# Fitting a minibinder to a GIY-YIG nuclease family protein

The surface this binder covers is a patch of β-strands, flanked by helices, on a GIY-YIG nuclease family protein from Bacteroidota. It presents aromatic and aliphatic side chains, exposed backbone and scattered charges.

Target sequence: MYFAYVIQCINFPDYFYKGHCENLEVRLKQHNSLKTKSNKHYAPFRIVYFEPFDTRDQAILKEKYWKTGAGRRYLQKILITVP

The binder has 94 residues and lays its third and fourth helices across the patch.

Starting design: DSALEAIARAFNSGDIPKAKKFMEKLFPKHKKKIRSTFSTFDRIAKSNEAASPGLSPYESHRNNHFLLVNIFYNLYDRLRANDDDDDDDDDDDG

Here is the predicted structure of the unmutated complex.
Amino acid sequence: MYFAYVIQCINFPDYFYKGHCENLEVRLKQHNSLKTKSNKHYAPFRIVYFEPFDTRDQAILKEKYWKTGAGRRYLQKILITVP
Amino acid sequence: DSALEAIARAFNSGDIPKAKKFMEKLFPKHKKKIRSTFSTFDRIAKSNEAASPGLSPYESHRNNHFLLVNIFYNLYDRLRANDDDDDDDDDDDG
């Protein structure tokens, strides 16, 4: 099982990262460690959304969709309903 | 819609196992995916709490509840569309 996911920087709430993985828990730990240079200035993160997929290609396609204008608007709609 | 209402009431009451069981009953062909999604959510909720030590228990629970509702809504909508296509894929057929 594969996942497309969205993480939010806790200290910079307007900063989001979209990715895919096989294990969300492991991937979140990688983002929150200082082992990835791209995340060093924005850790810690929390997962704010994910979707499960049967194949890696499906998860990649969803990630790519979320990186388009239409995908961003979809995510903004669902994330805005956070109380 | 009545199924969605029952599941929504289970989420509002905090009865996540009940909501999961309703999903499994509605989509018996997809029980593995439903179970894995809810199991993954449980692990992620704990990881989010560990990543956010400055949040109150109330704030952490609220954020995780919203995460679950959004994941569930998308999964329900996607699985319902597959049933409308009359997909006879029996992945869980023992």

All structures and binding changes here come from a computational model, and none is measured. Each candidate is made from the template, meaning the best design so far, and replacements are always in the binder.

## Helix 4 and the aromatic strand

What happens to predicted binding if we go with valine in place of Ile71?

Result: It improves, and this candidate becomes the template. Valine keeps isoleucine's contacts with target Tyr49 and Phe50, while binder Leu67 now reaches that phenylalanine too. The smaller side chain may let the helix settle more comfortably on the rings.

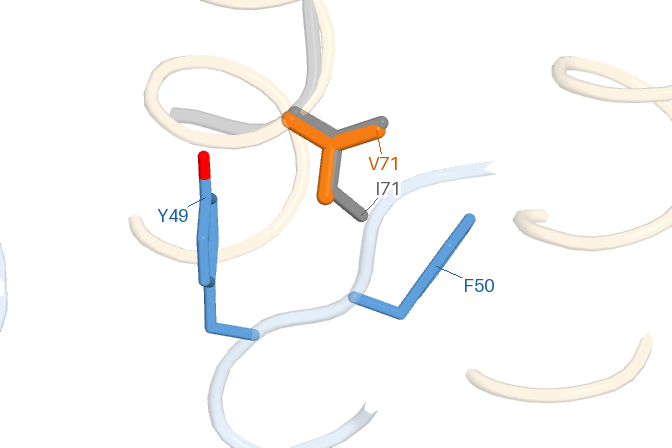
Valine (orange) in place of Ile71 (gray), with target Tyr49 and Phe50 in blue. The close-ups each come from a single predicted structure, whose polar contacts are dashed; the text follows the consensus of the predictions, so the two can differ.

Does a candidate with tyrosine in place of both Arg62 and Val71, and lysine in place of Asn74, gain or lose predicted affinity?

Result: It loses a great deal, so the template stays. Tyr62 rests on the target's C-terminus, and Tyr71 trades target Tyr49 for Pro52. Lys74 forms a salt bridge with target Glu51 but gives up asparagine's hydrogen bonds, including those to target Tyr49 and Tyr74. The binder shifts, perhaps crowded by the ring at 71, though no replacement can be blamed alone.

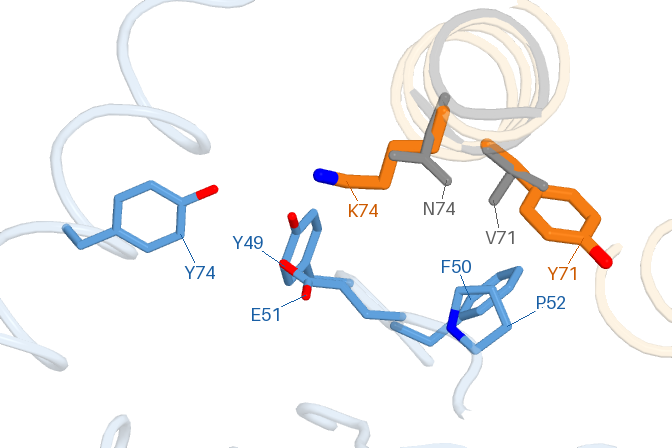
Lysine in place of Asn74 and tyrosine in place of Val71 near target Tyr49, Phe50 and Glu51, with the old binder laid onto the new pose.

## Helix 3 and outlying helix 1

Is tyrosine in place of Arg43 likely to hurt the interaction?

Result: Yes, it is predicted to hurt, and Arg43 stays. Tyrosine still touches target Glu25 but cannot form arginine's salt bridge, which suggests that the charge matters here.

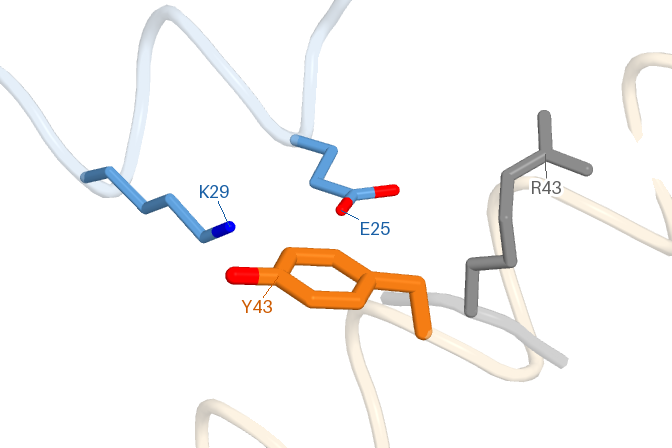
Tyrosine in place of Arg43, beside target Glu25 and Lys29.

If it were built, would a candidate with glutamine in place of Glu5 beat the template?

Result: Probably not; they are predicted to be about even, and the replacement is dropped. Neither residue at this helix 1 position holds a contact with the target. Elsewhere, binder Asn74 loses its hydrogen bond to target Tyr49 at no evident cost.

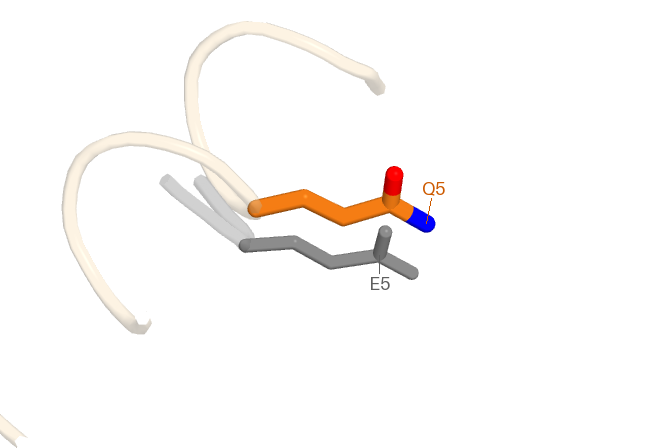
Glutamine in place of Glu5, with no target residue close enough to draw.

## Along the target's strand

Do valine in place of Thr40, tryptophan in place of Asn63 and asparagine in place of Leu67 reduce predicted affinity?

Result: Yes, sharply, and none is kept. Val40 preserves threonine's contacts, and Trp63 touches more of the target than asparagine does. Asn67 gains a hydrogen bond to the backbone of target Val48 but loses leucine's packing against target Tyr49 and Phe50. Removing that nonpolar cover is a plausible cause, although it is not tested separately.

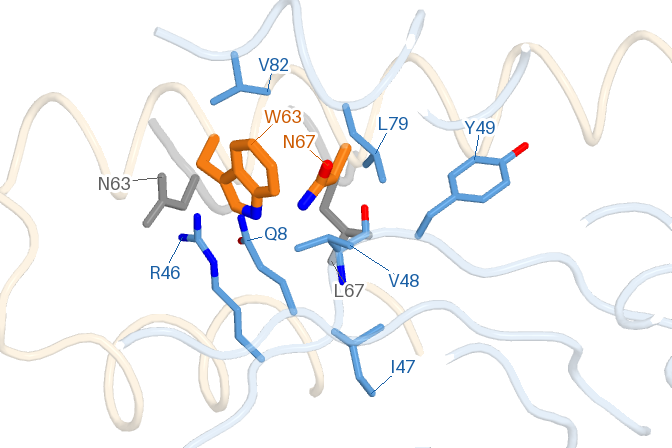
Asparagine in place of Leu67 and tryptophan in place of Asn63, near target Arg46, Val48 and Tyr49.

What happens with glutamine in place of both Arg43 and Arg62, and leucine in place of Arg78?

Result: Predicted binding gets much weaker, and the template stands. The candidate cannot be placed reliably on the target, so only the old contacts offer clues. Arg43 pairs with target Glu25, while Arg78 pairs with target Glu51 and hydrogen-bonds to the backbone of target Pro52. Losing these salt bridges together may be too costly.

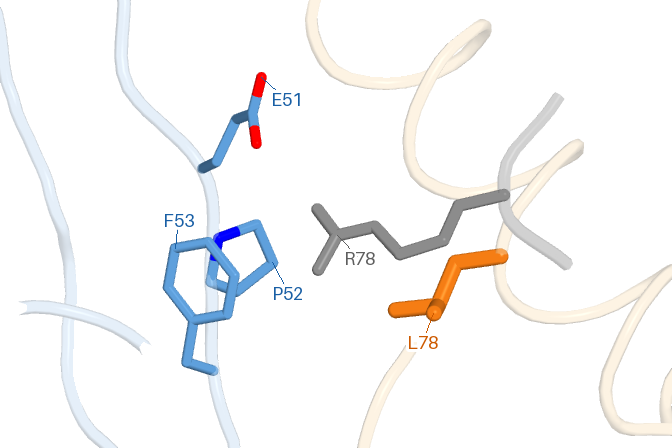
Leucine in place of Arg78, with target Glu51, Pro52 and Phe53.

Is predicted affinity gained or lost with methionine in place of Lys33, glutamine in place of Asn63 and threonine in place of Phe66?

Result: It is gained, and all three enter the template. Met33 exchanges lysine's salt bridge to target Asp54 for packing against target Met1, Pro52 and Phe53. Gln63 still meets target Arg46, and Thr66 keeps target Val82 while releasing Pro83. A flexible, nonpolar methionine seems well suited to its neighbours, but the credit belongs to the set.

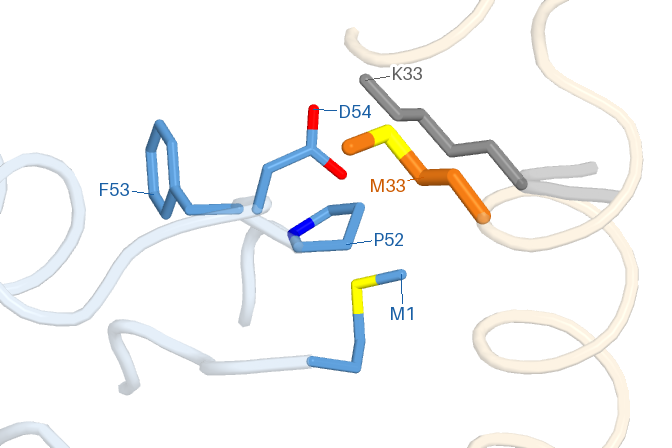
Methionine in place of Lys33, among target Met1, Pro52, Phe53 and Asp54.

## The acidic tail and the contact helices

Would you expect glycine in place of Asp88 to harm the interaction?

Result: No, the modelled interaction stays about the same, and the template keeps Asp88. This position lies in the acidic tail of helix 4, where neither residue steadily engages the target.

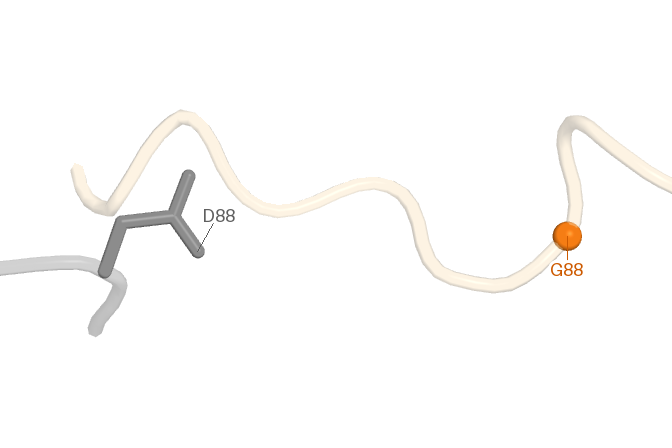
Glycine in place of Asp88, with the old binder laid onto the new pose and no target residue nearby.

Would arginine in place of Asn70 outdo the template at binding?

Result: Probably not; the prediction is roughly a tie, so Asn70 remains. Both residues lie against target Tyr49 and hydrogen-bond to the backbone of target Ile78. Arginine also bonds to the backbone of target Val48 and touches target Leu79. The cost of ordering a long side chain may cancel those additions.

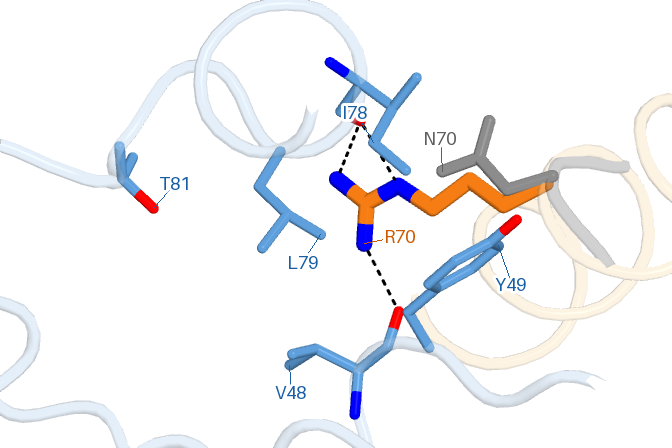
Arginine in place of Asn70, near target Val48, Tyr49, Ile78 and Leu79.

Does computed affinity fall with glutamate in place of Thr37, arginine in place of Asn48 and leucine in place of Ala51?

Result: Yes, steeply, and the template is unchanged. No trustworthy arrangement of the complex emerges. In the template, Thr37 sits on target Phe50 and Pro52, an awkward setting for a carboxylate, and Asn48 lies against target Arg46, which could repel another arginine. Either mismatch might contribute, as might the added bulk at 51.

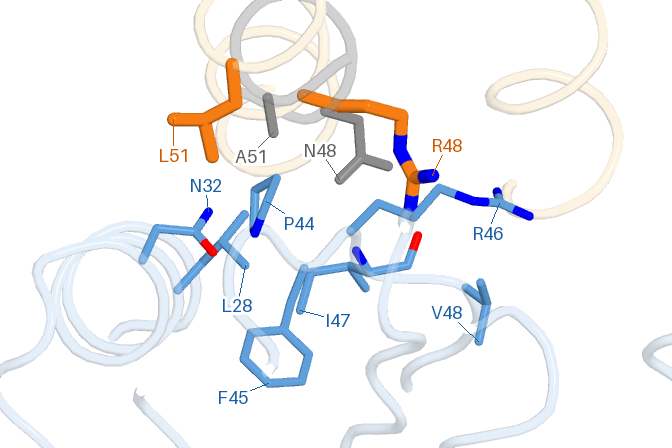
Arginine in place of Asn48 and leucine in place of Ala51, laid onto the earlier pose near target Pro44, Arg46 and Ile47.

How does binding respond to alanine in place of Ser36?

Result: It is predicted to be roughly unchanged, and Ser36 is retained. Alanine touches target Met1 just as serine does, so the hydroxyl appears to add little.

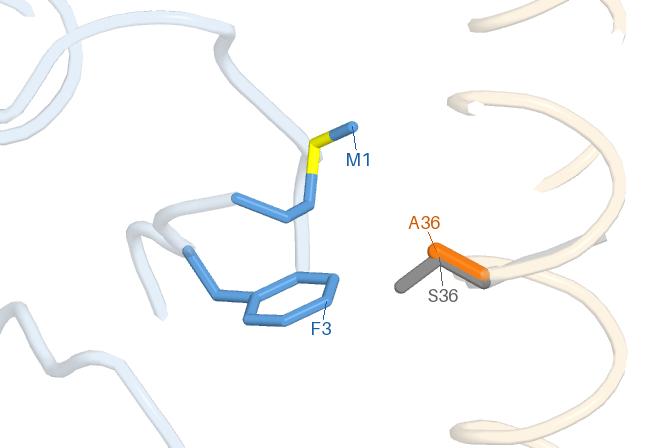
Alanine in place of Ser36, beside target Met1 and Phe3.

With arginine in place of Asn48, threonine in place of Asn70 and aspartate in place of Arg78, does the binder gain or lose?

Result: It loses much predicted affinity, and the candidate is set aside. Arg48 keeps the hydrogen bond to the backbone of target Ile47 but brings positive charge close to target Arg46. Thr70 lacks the bond to the backbone of target Ile78. Asp78 loses arginine's hold on target Glu51, Pro52 and Phe53, and carries the same charge as that glutamate. Each could share in the decline.

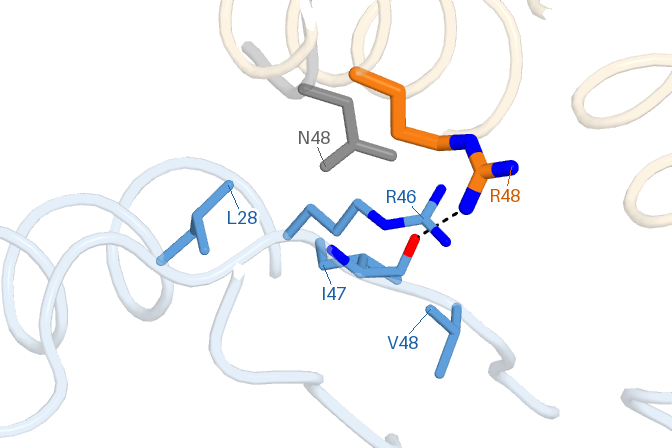
Arginine in place of Asn48, near target Leu28, Arg46 and Ile47.

## The binder's periphery and central face

Are glutamine in place of Glu5 and phenylalanine in place of His30 likely to hurt the interaction?

Result: No, they are predicted to help, and both join the template. Neither position makes a lasting target contact before or after, so contacts do not explain the gain. Gln5 alone is neutral on an earlier template, which points tentatively to Phe30, in a loop, or to the combination.

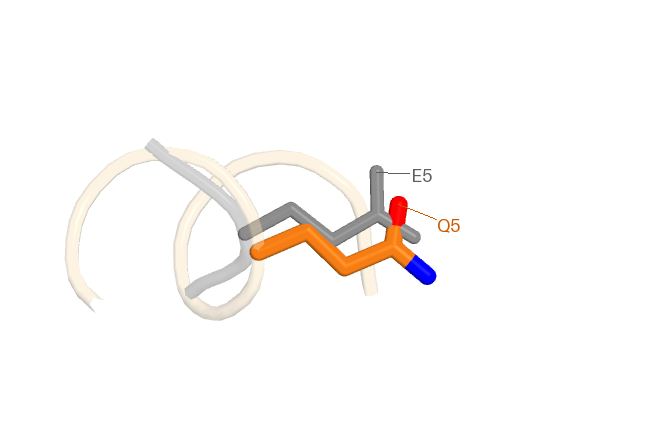
Glutamine in place of Glu5, with no target residue within drawing range.

Would a candidate with leucine in place of Thr40, arginine in place of Ile44 and methionine in place of Asn70 beat the template?

Result: Probably not; it is predicted to fall far short and is discarded. Its position on the target is uncertain. In the template, Thr40 fits among target Phe3, Leu24 and Phe50, and Ile44 meets target Leu24, Glu25 and Ile47. Extra bulk and charge may disrupt this largely nonpolar patch, while methionine cannot donate asparagine's side-chain hydrogen bond.

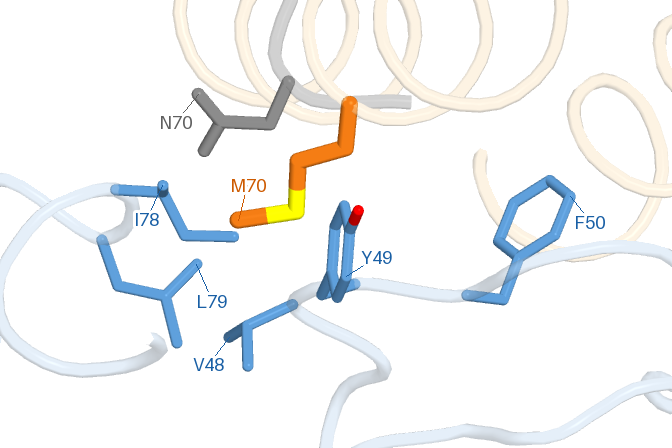
Methionine in place of Asn70, laid onto the earlier pose near target Tyr49, Ile78 and Leu79.

Do phenylalanine in place of both Asn48 and Ser52, and tryptophan in place of Leu67, lower predicted affinity?

Result: Yes, greatly, so the template holds. The model finds no dependable way to seat this candidate. Phenylalanine cannot reproduce Asn48's bond to the backbone of target Ile47, and tryptophan may be too large for Leu67's space against target Val48 and Phe50. Ser52 only grazes target Ile10, leaving its part unclear.

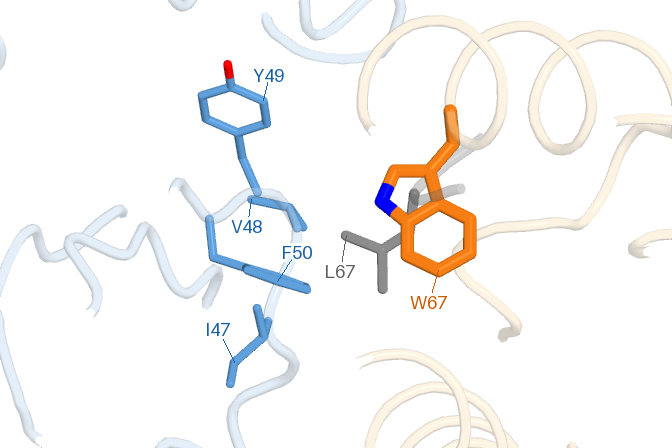
Tryptophan in place of Leu67, laid onto the earlier pose beside target Val48, Tyr49 and Phe50.

What happens if we put leucine in place of Asp1?

Result: Predicted binding gets weaker, and Asp1 stays. The binder's first residue has no stable contact with the target in either form, so the contacts leave this loss unexplained.

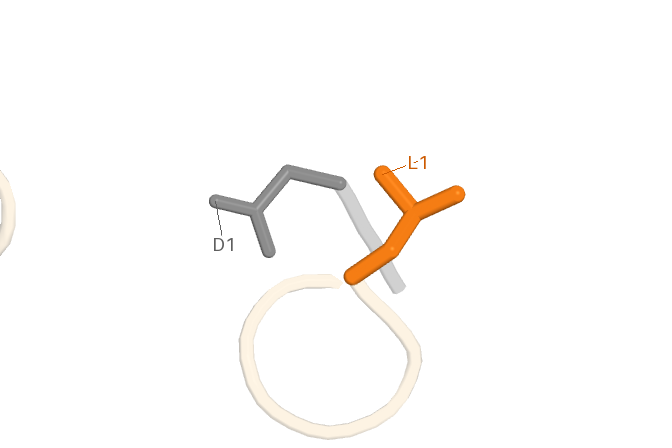
Leucine in place of Asp1, with no target residue near enough to show.

Does computed affinity rise or fall with proline in place of Ala51 and serine in place of Val71?

Result: It falls a long way, and neither is carried forward. The complex cannot be modelled with confidence. Proline may distort the end of helix 3, and serine puts a polar group where valine covers target Phe50. Their effects cannot be separated here.

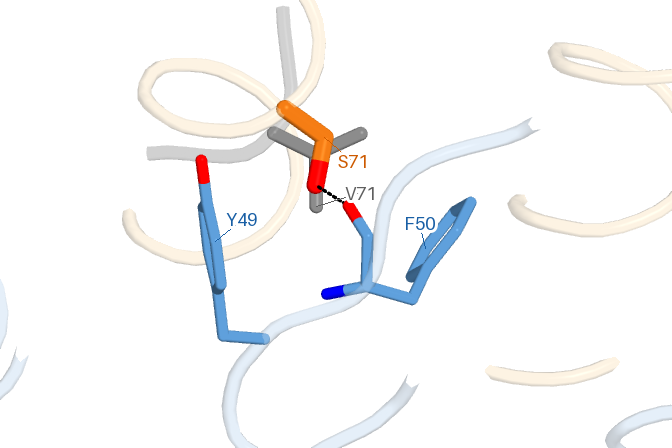
Serine in place of Val71, with target Tyr49 and Phe50.

Is the interaction likely to suffer with tyrosine in place of Phe41, leucine in place of Ser47 and lysine in place of Arg80?

Result: No, it is predicted to improve, and the template takes all three. Where serine only brushes target Glu25 and Leu28, Leu47 nestles against both and against target Lys29, although binder Ile44 loses touch with that glutamate. Position 41 still just skims target Phe50, and position 80 stays out of contact. Better coverage of the target helix is a likely explanation, but leucine is not tested alone.

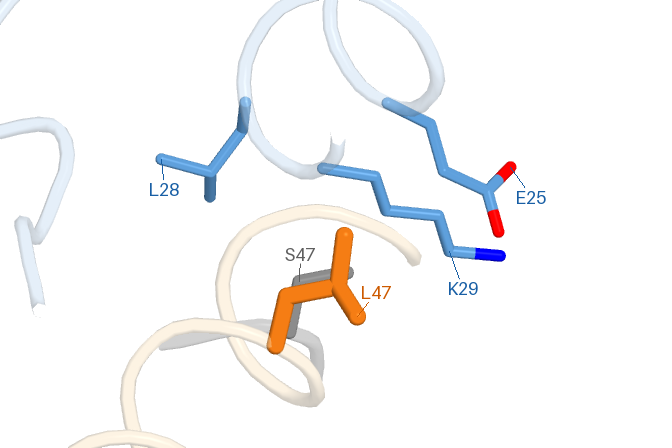
Leucine in place of Ser47, beside target Glu25, Leu28 and Lys29.

## The whole interface

This last candidate is the best overall, with a confidently modelled interface and far better predicted binding than the start. It carries the replacements Gln5, Phe30, Met33, Tyr41, Leu47, Gln63, Thr66, Val71 and Lys80.

Final design: DSALQAIARAFNSGDIPKAKKFMEKLFPKFKKMIRSTFSTYDRIAKLNEAASPGLSPYESHRQNHTLLVNVFYNLYDRLKANDDDDDDDDDDDG

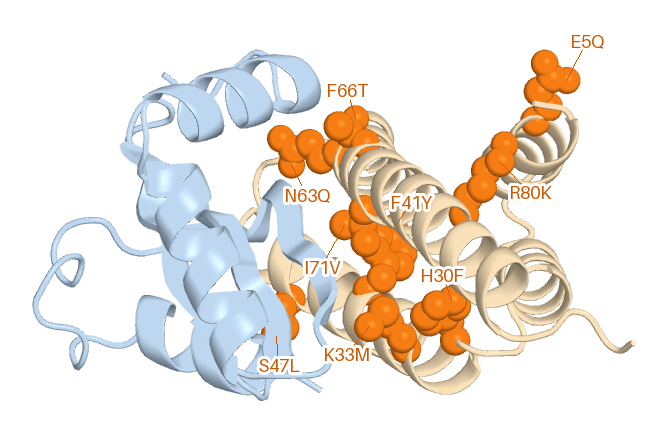
The final complex, with the target pale blue, the binder pale orange and side chains that differ from the start as orange spheres.

The predictions favor a compact, nonpolar centre. Binder Leu67 and Val71 cover the target strand from Val48 to Phe50, while binder Thr37, Thr40 and Ile44 fit alongside with modest, uncharged side chains. Toward the edges, binder Met33 and Leu47 extend the packing, each as part of a favorable set.

Around that centre, the predictions favor matched polar partners. Binder arginines at 43 and 78 face target Glu25 and Glu51. Binder asparagines at 48 and 70 hydrogen-bond to target backbone, with arginine about as good at 70, and binder Asn74 bonds to target Tyr49 and Tyr74.

They disfavor giving up the charge at binder position 43. On the less direct evidence of combined replacements, they also disfavor losing Arg78, putting large rings or polar groups at 67 and 71, adding charge at 37 or 44, and placing arginine at 48, next to target Arg46.